Q: The target is Sjogren's syndrome/scleroderma autoantigen 1 (autoantigen p27) from Archaea: MAKPESREIAIKKMAEALFKGAKLLSETCPKCGSPLMEIEGKKICYVCMEEEKPIETERPSLDEVEADLLRFIRDSTSMLRNMRDTRKAIEVLRCILVAVAALKAIKSLKKLESIEESGN
The starting design is a 71-residue minibinder: MSSEEEEDEEDLKTIMHLISVLFDALIELKKEGIISKEQFKAFMEILIRVAGRFNPELVEFLKEKFEEALD

A model of the two together, with the target as the first chain:
């Protein structure tokens, strides 16, 4: 049975893939029993893909995630500078807010890691 | 049409709400050291410019808060 964290991540990636035009197949993965996805003629099991990642990939470095989020925020904010479509601006602002919330969460995780190390 | 006018007003309220929340969040990120002073300044200048396109009356308030946060 897949770990809850990996399964949750895989489900989110499958939902994103569906929005990009991937197809959900009736065929299931022989290894884990999860539904297979088809993208451009390739069959992919997102659950197995997440489970096969090393511990570092399954739990990416907080510093790496932080850098990616900062890059995303910078690029998205620059898009707002020239954006005149109100509804598109709302979408971009919502994405920036989610990224900002993730940065706050990273700060909290780093505090918890520091406390646990010193609290023994 | 009046339904189109209601959507435009709702969209404007939504944008200003999101800008306000993001403004406060960026101040918090800067205070916590998660973003640098240079990054904070860049984000806020763009955000104030965007706010000015939708509600010019808030621009002076946002600029005042921005300057206070640069301390």
């Amino acid at each position: 049975m897949a770990k809850p964290e990996s399964r949750e991540i895989a489900i989110k990636k499958m939902a994103e893939a569906l929005f990009k035009g991937a197809k959900l197949l009736s065929e299931t993965c022989p290894k884990c029993g999860s539904p297979l996805m088809e993208i451009e003629g390739k069959k992919i099991c997102y659950v197995c893909m997440e489970e096969e990642k090393p511990i570092e990939t399954e739990r990416p470095s907080l510093d790496e995630v932080e850098a990616d989020l900062l890059r995303f925020i910078r690029d998205s904010t620059s898009m707002l500078r020239n954006m005149r479509d109100t509804r598109k601006a709302i979408e971009v602002l919502r994405c920036i807010l989610v990224a900002v919330a993730a940065l706050k969460a990273i700060k909290s995780l780093k505090k918890l890691e520091s406390i646990e190390e010193s609290g023994n | 049409m009046s339904s189109e006018e209601e959507e435009d007003e709702e969209d404007l309220k939504t944008i200003m709400h999101l800008i306000s929340v993001l403004f406060d969040a960026l101040i918090e990120l800067k205070k916590e050291g998660i973003i640098s002073k240079e990054q904070f300044k860049a984000f806020m200048e763009i955000l104030i410019r965007v706010a000015g396109r939708f509600n010019p009356e808030l621009v002076e308030f946002l600029k005042e808060k921005f300057e206070e946060a640069l301390d």
How does it sit?

A: Two binder helices lie against a mostly helical stretch of the target. Helix 1 runs along the target's I90, L93, L97 and V100, with salt bridges to R87 and K104 at either end. Helix 2 covers the target's I73 through M83. All structures and binding changes here are computed, and none is confirmed by measurement.

Q: Are I15->L and M44->A, together, harmful or helpful to the complex?

A: Helpful, the prediction says, and both enter the parent sequence, the best design so far. On helix 1, L15 keeps isoleucine's contacts with the target's T86 and I90 and adds A89 and L93, though binder L18 loses target L97. Position 44 has no lasting contact either way, so leucine's fit is the likelier cause.

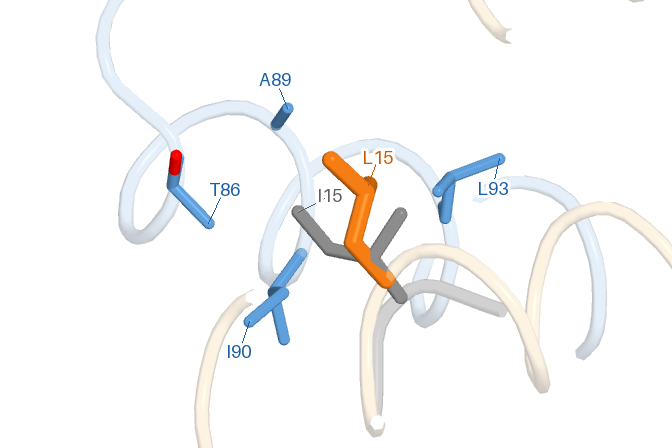
I15->L beside target T86, A89, I90 and L93, with the old side chain gray, the new one orange and the target blue. Each close-up shows one of several predicted models, with close polar atoms joined by dashes; the text goes by what most predictions agree on, which may be fewer bonds.

Q: With D11->L and F54->W, is binding tightened or loosened?

A: Seemingly neither, as modelled, so the parent sequence stays. L11 gives up aspartate's salt bridge to the target's R87 and its contact with T86, resting against R87 and I90 instead. Nonpolar contact may offset the lost charge pair. Position 54 only grazes the target with either ring.

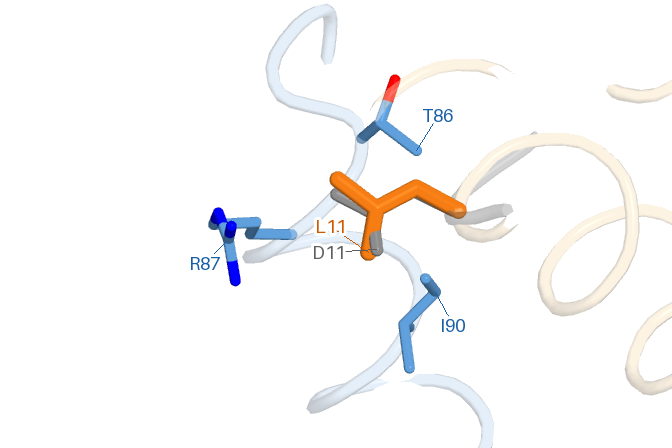
D11->L near target T86, R87 and I90.

Q: Do E28->K and L47->V make this a weaker binder?

A: Yes, it is predicted to be weaker. Binder E28 forms a salt bridge with the target's K104, whereas lysine brings a like charge and hardly reaches it. On helix 2, the smaller V47 loses leucine's faint contact with target L80 and L93. Either loss could matter.

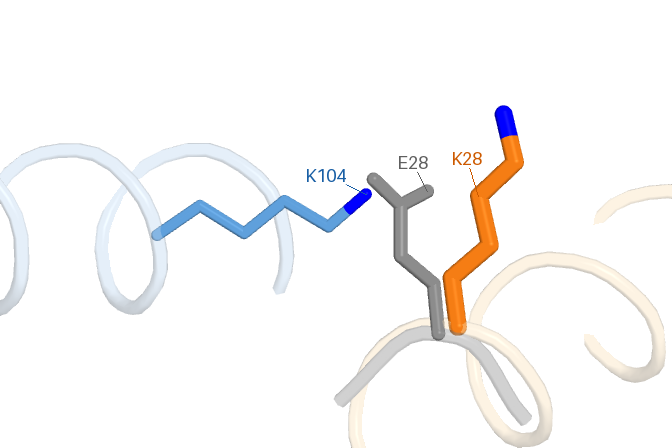
E28->K near target K104.

Q: If D11->E and V50->F are made, is the result a stronger or weaker binder?

A: Stronger, by prediction, and both are carried forward. E11 keeps the salt bridge to the target's R87 while letting go of T86 and I90. F50, on helix 2, retains valine's contact with target L80 and extends to A89. The ring plausibly fills spare room, but the swaps share the credit.

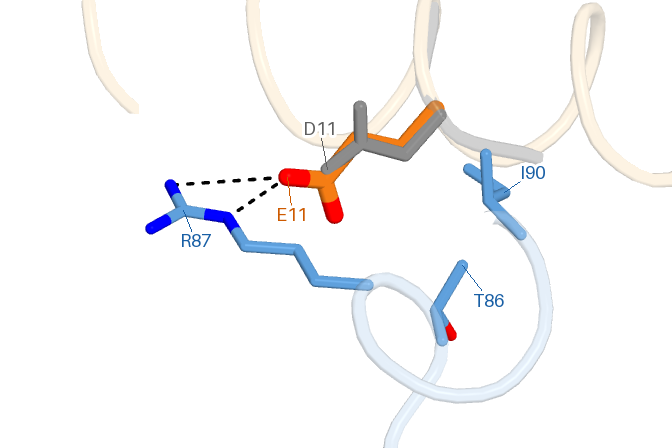
D11->E near target T86, R87 and I90.

Q: Are L29->F and L47->A harmful or helpful?

A: Very harmful in the prediction, which finds no reliable bound arrangement, so there are no new contacts to read. In the parent sequence, L29 nestles against the target's V100, L103 and K104, and L47 skims L80 and L93. A ring may crowd the first site, and alanine may leave a gap at the second.

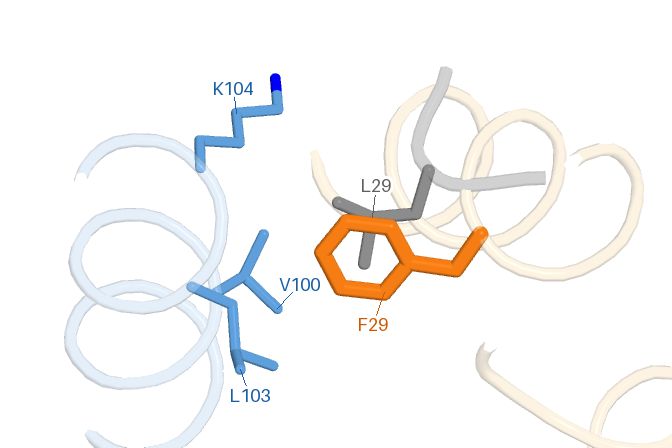
L29->F with target V100, L103 and K104.

Q: Do L18->V and E28->W tighten or loosen binding?

A: They loosen it greatly, by the look of the model. Binder L18 spans the target's I90, L93 and R94, while the shorter valine reaches only L93. W28 lies against target K104 and K107 but cannot form a salt bridge. Binder L29 and I34 also lose K104, and a new bridge from binder E32 to K107 apparently cannot compensate.

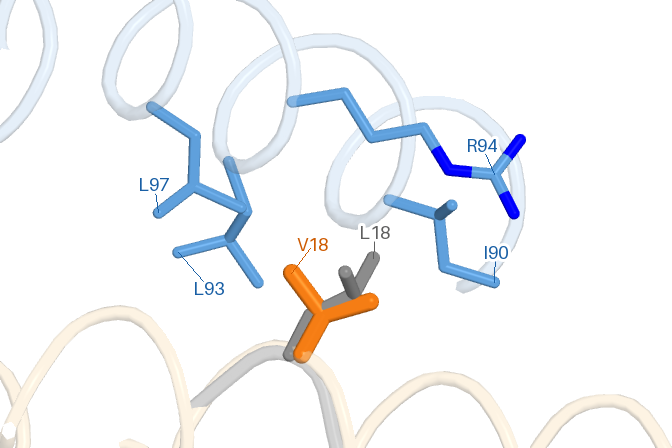
L18->V near target I90, L93, R94 and L97.

Q: Is the binder weaker with T14->E and L22->M?

A: Not weaker, just equivalent in predicted binding, and neither is kept. E14 still touches the target's I90 and adds a salt bridge to R94. M22 holds leucine's contacts with target I96 and L97 and adds L93. The contacts don't explain why these additions bring no gain.

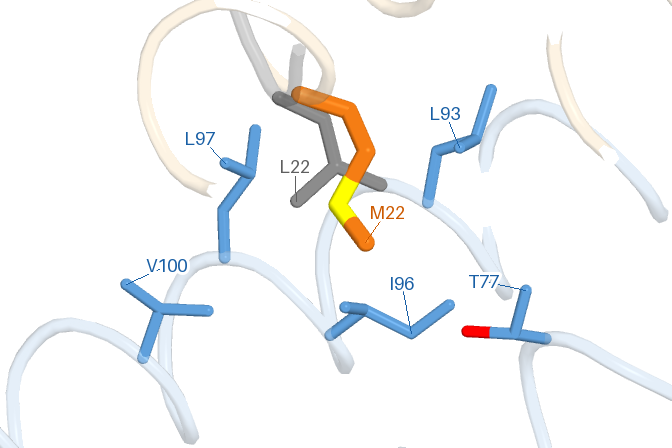
L22->M among target L93, I96, L97 and V100.

Q: Would you call a binder with E32->Y and I34->Q stronger or weaker?

A: Weaker, as computed. I34, in the binder's loop, rests on the target's L103, K104 and K107. Glutamine keeps K107 and hydrogen-bonds to the backbone of L103, but loses K104. Y32 makes a backbone hydrogen bond to K107, which glutamate only brushes. These polar links may be poor payment for isoleucine's nonpolar cover.

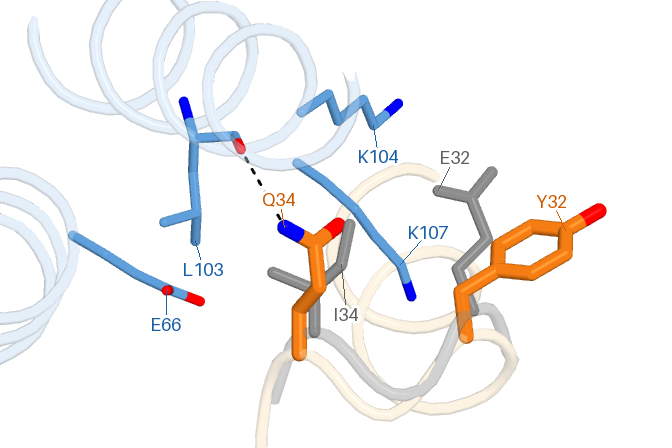
I34->Q and E32->Y near target L103, K104 and K107.

Q: Do L15->N and L18->V harm or help the complex?

A: They are predicted to harm it badly, leaving no trustworthy model of the complex. The two leucines flank the target's I90, with L15 also on T86 and A89, and L18 on L93 and R94. Making one polar and shortening the other probably undermines that hydrophobic patch.

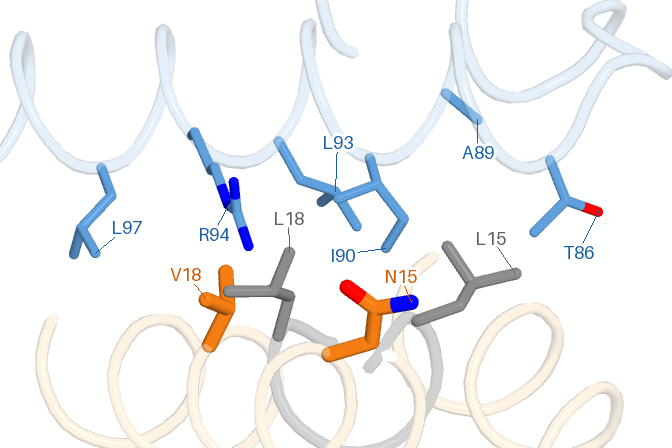
L15->N and L18->V with target T86, A89, I90, L93 and R94.

Q: With L18->F and Q39->N, is binding tightened or loosened?

A: Loosened, going by the prediction. F18 keeps leucine's contacts with the target's I90, L93 and R94 and adds L97, while N39 loses glutamine's glancing contact with target L70. The contacts offer no clear cause, and touching more residues need not mean fitting better.

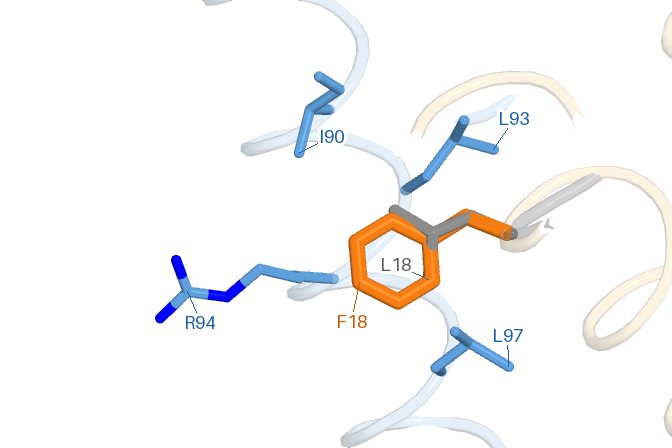
L18->F beside target I90, L93, R94 and L97.

Q: Do L22->M and F50->I weaken the binder?

A: Yes, it is expected to be much weaker. M22 adds the target's L93 and V100, but I50 keeps only L80, losing A89. Binder R49 also comes close to the similarly charged target R81. Since M22 is tolerated alongside E14, suspicion falls on the loss of the ring at 50.

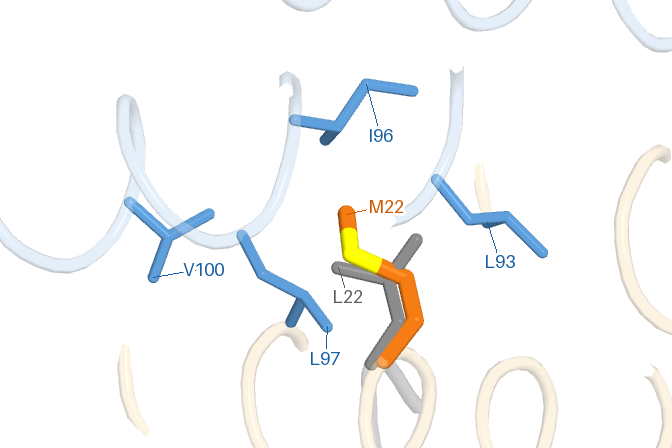
L22->M against target L93, I96, L97 and V100.

Q: If L29->Y and F54->V are made, is the binder stronger or weaker?

A: Far weaker, by prediction. Y29 stays on the target's V100 and K104 and hydrogen-bonds to the V100 backbone, but loses L103. V54 drops a faint contact with target T86, and binder L15 shifts from T86 to L93. Both rings tried at 29 accompany large losses, suggesting a site sized for leucine.

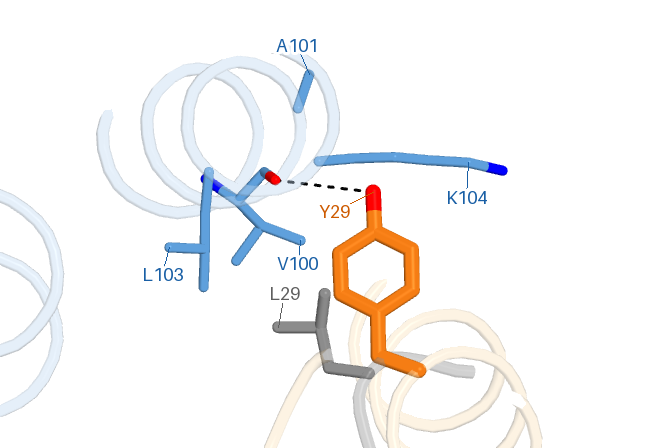
L29->Y near target V100, L103 and K104.

Q: Are L15->F and R53->K harmful or helpful?

A: Very harmful, as modelled. F15 keeps the target's I90 and gains L93 but leaves T86 and A89. Binder R53 hydrogen-bonds to the backbone of target R81 and M83, while lysine, lacking arginine's forked tip, merely grazes M83. Binder R49 again nears R81. Either swap could be responsible.

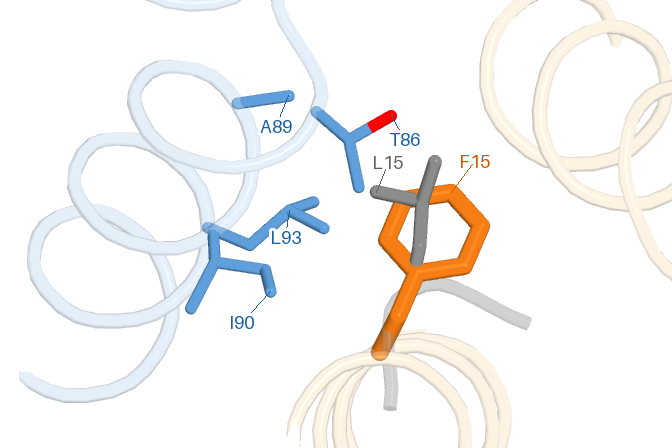
L15->F near target T86, A89, I90 and L93.

Q: Is binding tightened or loosened by F43->L and D71->Q?

A: Tightened, by the look of the prediction, and both join the parent sequence. On helix 2, F43 touches the target's I73, R74 and T77, while leucine touches only T77. Position 71, at the binder's end, has no stable contact before or after. The contacts leave this gain unexplained.

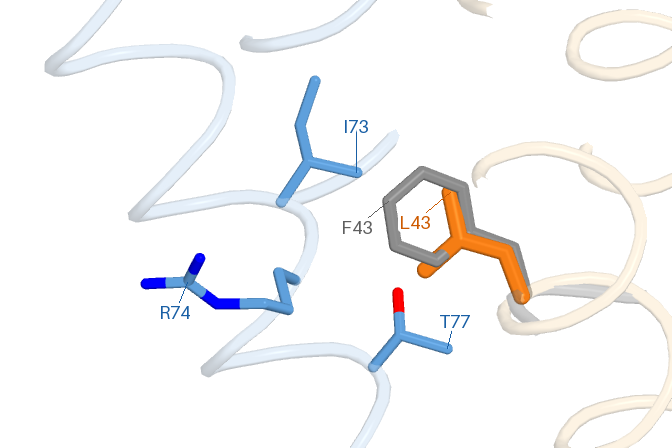
F43->L beside target I73, R74 and T77.

Q: Do E11->M and L47->W make a weaker binder?

A: Yes, a far weaker one, as computed. M11 touches the target's T86 and R87 but forfeits the salt bridge. L47 now rests on target T77, and tryptophan adds a hydrogen bond there and reaches I96. Because an uncharged residue at 11 is tolerated in an earlier round, bulk at 47 may be much of the problem.

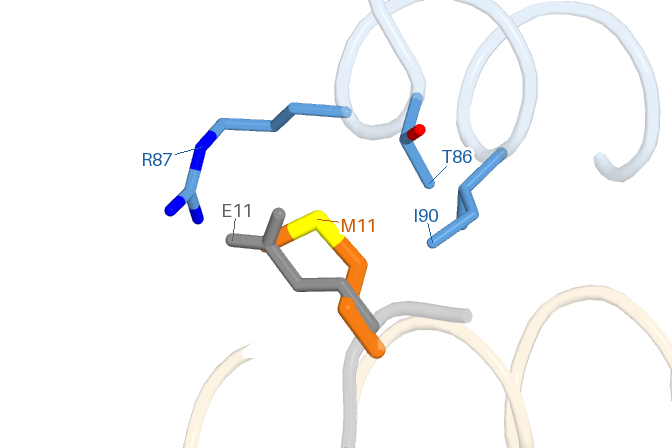
E11->M near target T86, R87 and I90.

Q: With E7->D and L22->F, would you call the result stronger or weaker?

A: Neither; predicted binding is comparable, so the parent sequence stands. D7 loses a marginal contact with the target's R87. F22 keeps target I96 and L97 and adds I73, T77, L93 and V100, while binder I34 loses K104. Position 22 seems to have room for larger nonpolar groups without rewarding them.

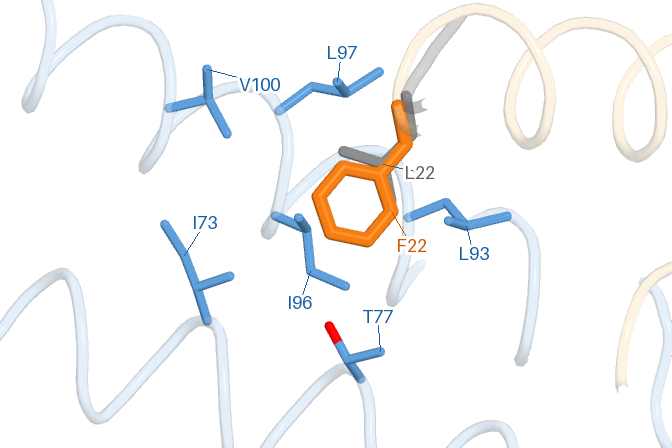
L22->F among target I73, T77, L93, I96, L97 and V100.

Q: Are L12->Y and L18->K harmful or helpful?

A: Neither; they are roughly neutral in the prediction and are not adopted. Y12 loses a slight contact with the target's T86. K18 keeps target L93, loses I90 and sits near the positive R94. That looks unfavorable, so the contacts don't account for the result. Perhaps lysine's long, flexible stem partly stands in for leucine.

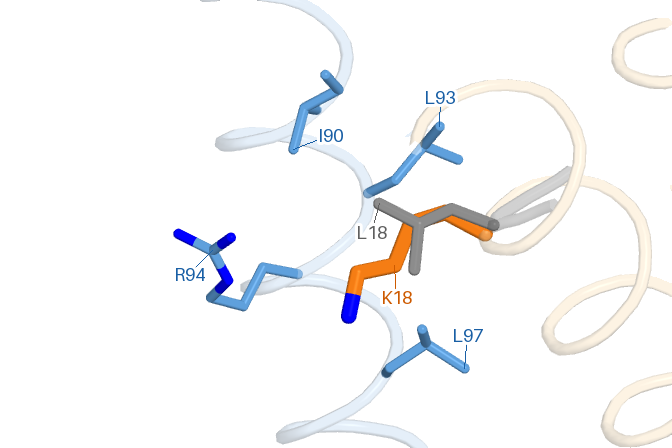
L18->K near target I90, L93 and R94.

Q: With E11->Y and E28->L, is binding tightened or loosened?

A: Greatly loosened, according to the model. Y11 lies against the target's R87 and I90, and L28 scarcely meets K104, so the salt bridges at both ends of helix 1 are gone. Binder E32 pairs with K104 instead, which apparently is not enough.

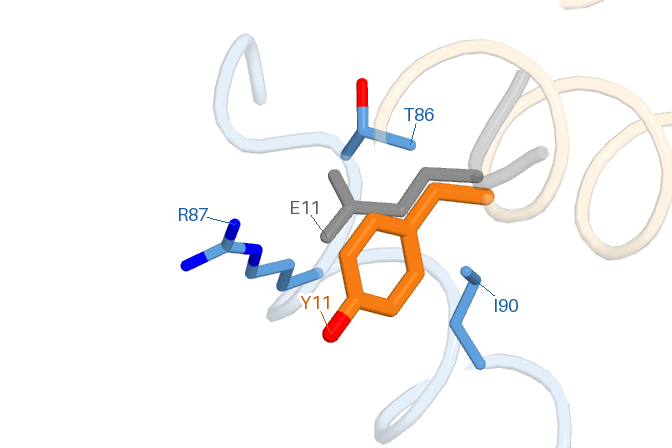
E11->Y near target T86, R87 and I90.

Q: Is this a weaker binder with T14->I and L47->Y?

A: Yes, weaker by prediction. I14 touches the target's I90 just as threonine does. Y47 adds a hydrogen bond to target T77 and contact with L80, but binder L15 loses T86, and binder L29 and I34 lose K104. The larger ring may nudge the binder out of its seat.

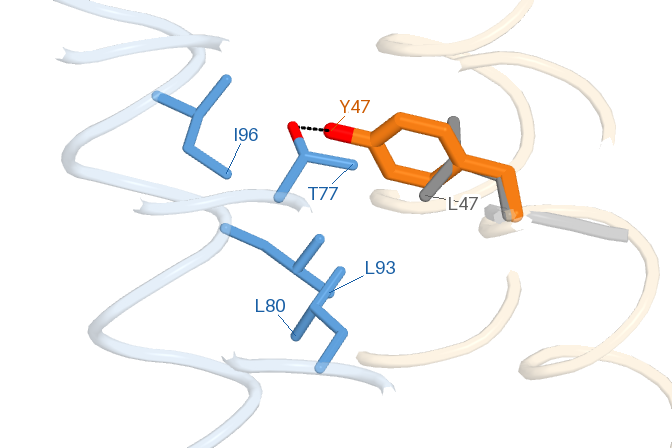
L47->Y near target T77, L80, L93 and I96.

Q: Which design comes out best overall?

A: The one carrying D11->E, I15->L, F43->L, M44->A, V50->F and D71->Q. It is predicted to bind far better than the start, with a confidently modelled interface: MSSEEEEDEEELKTLMHLISVLFDALIELKKEGIISKEQFKALAEILIRFAGRFNPELVEFLKEKFEEALQ

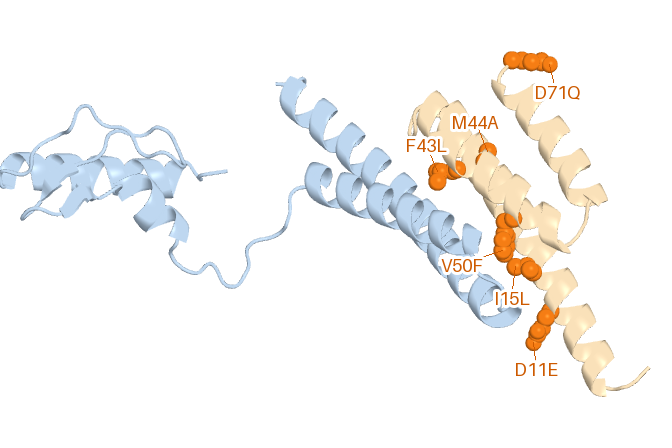
The whole final complex, with the target pale blue, the binder pale orange and side chains that differ from the start as orange spheres.

Q: What does this target want from a binder?

A: The predictions favor a well-fitted nonpolar face with acidic residues at its ends, though paired swaps make every single-position preference an inference. On helix 1, they favor L15 against the target's T86, A89 and I90, L18 against I90 and L93, and L29 against V100 and K104, followed by I34 in the loop. Position 22 accepts leucine, methionine or phenylalanine. Binder E28 pairs with target K104, and every round replacing it fares worse. The case for binder E11 opposite target R87 is more mixed.

On helix 2, they favor L43 and L47 at the target's T77, F50 across L80 and A89, and R53 for hydrogen bonds to the backbone of R81 and M83.

They argue against rings at 15 and 29, polar residues at 15 and 34, and shrinking or enlarging L47. Valine and phenylalanine at 18 also fare poorly, although lysine is tolerated. Added bulk and extra hydrogen bonds are no guarantee of better predicted binding here.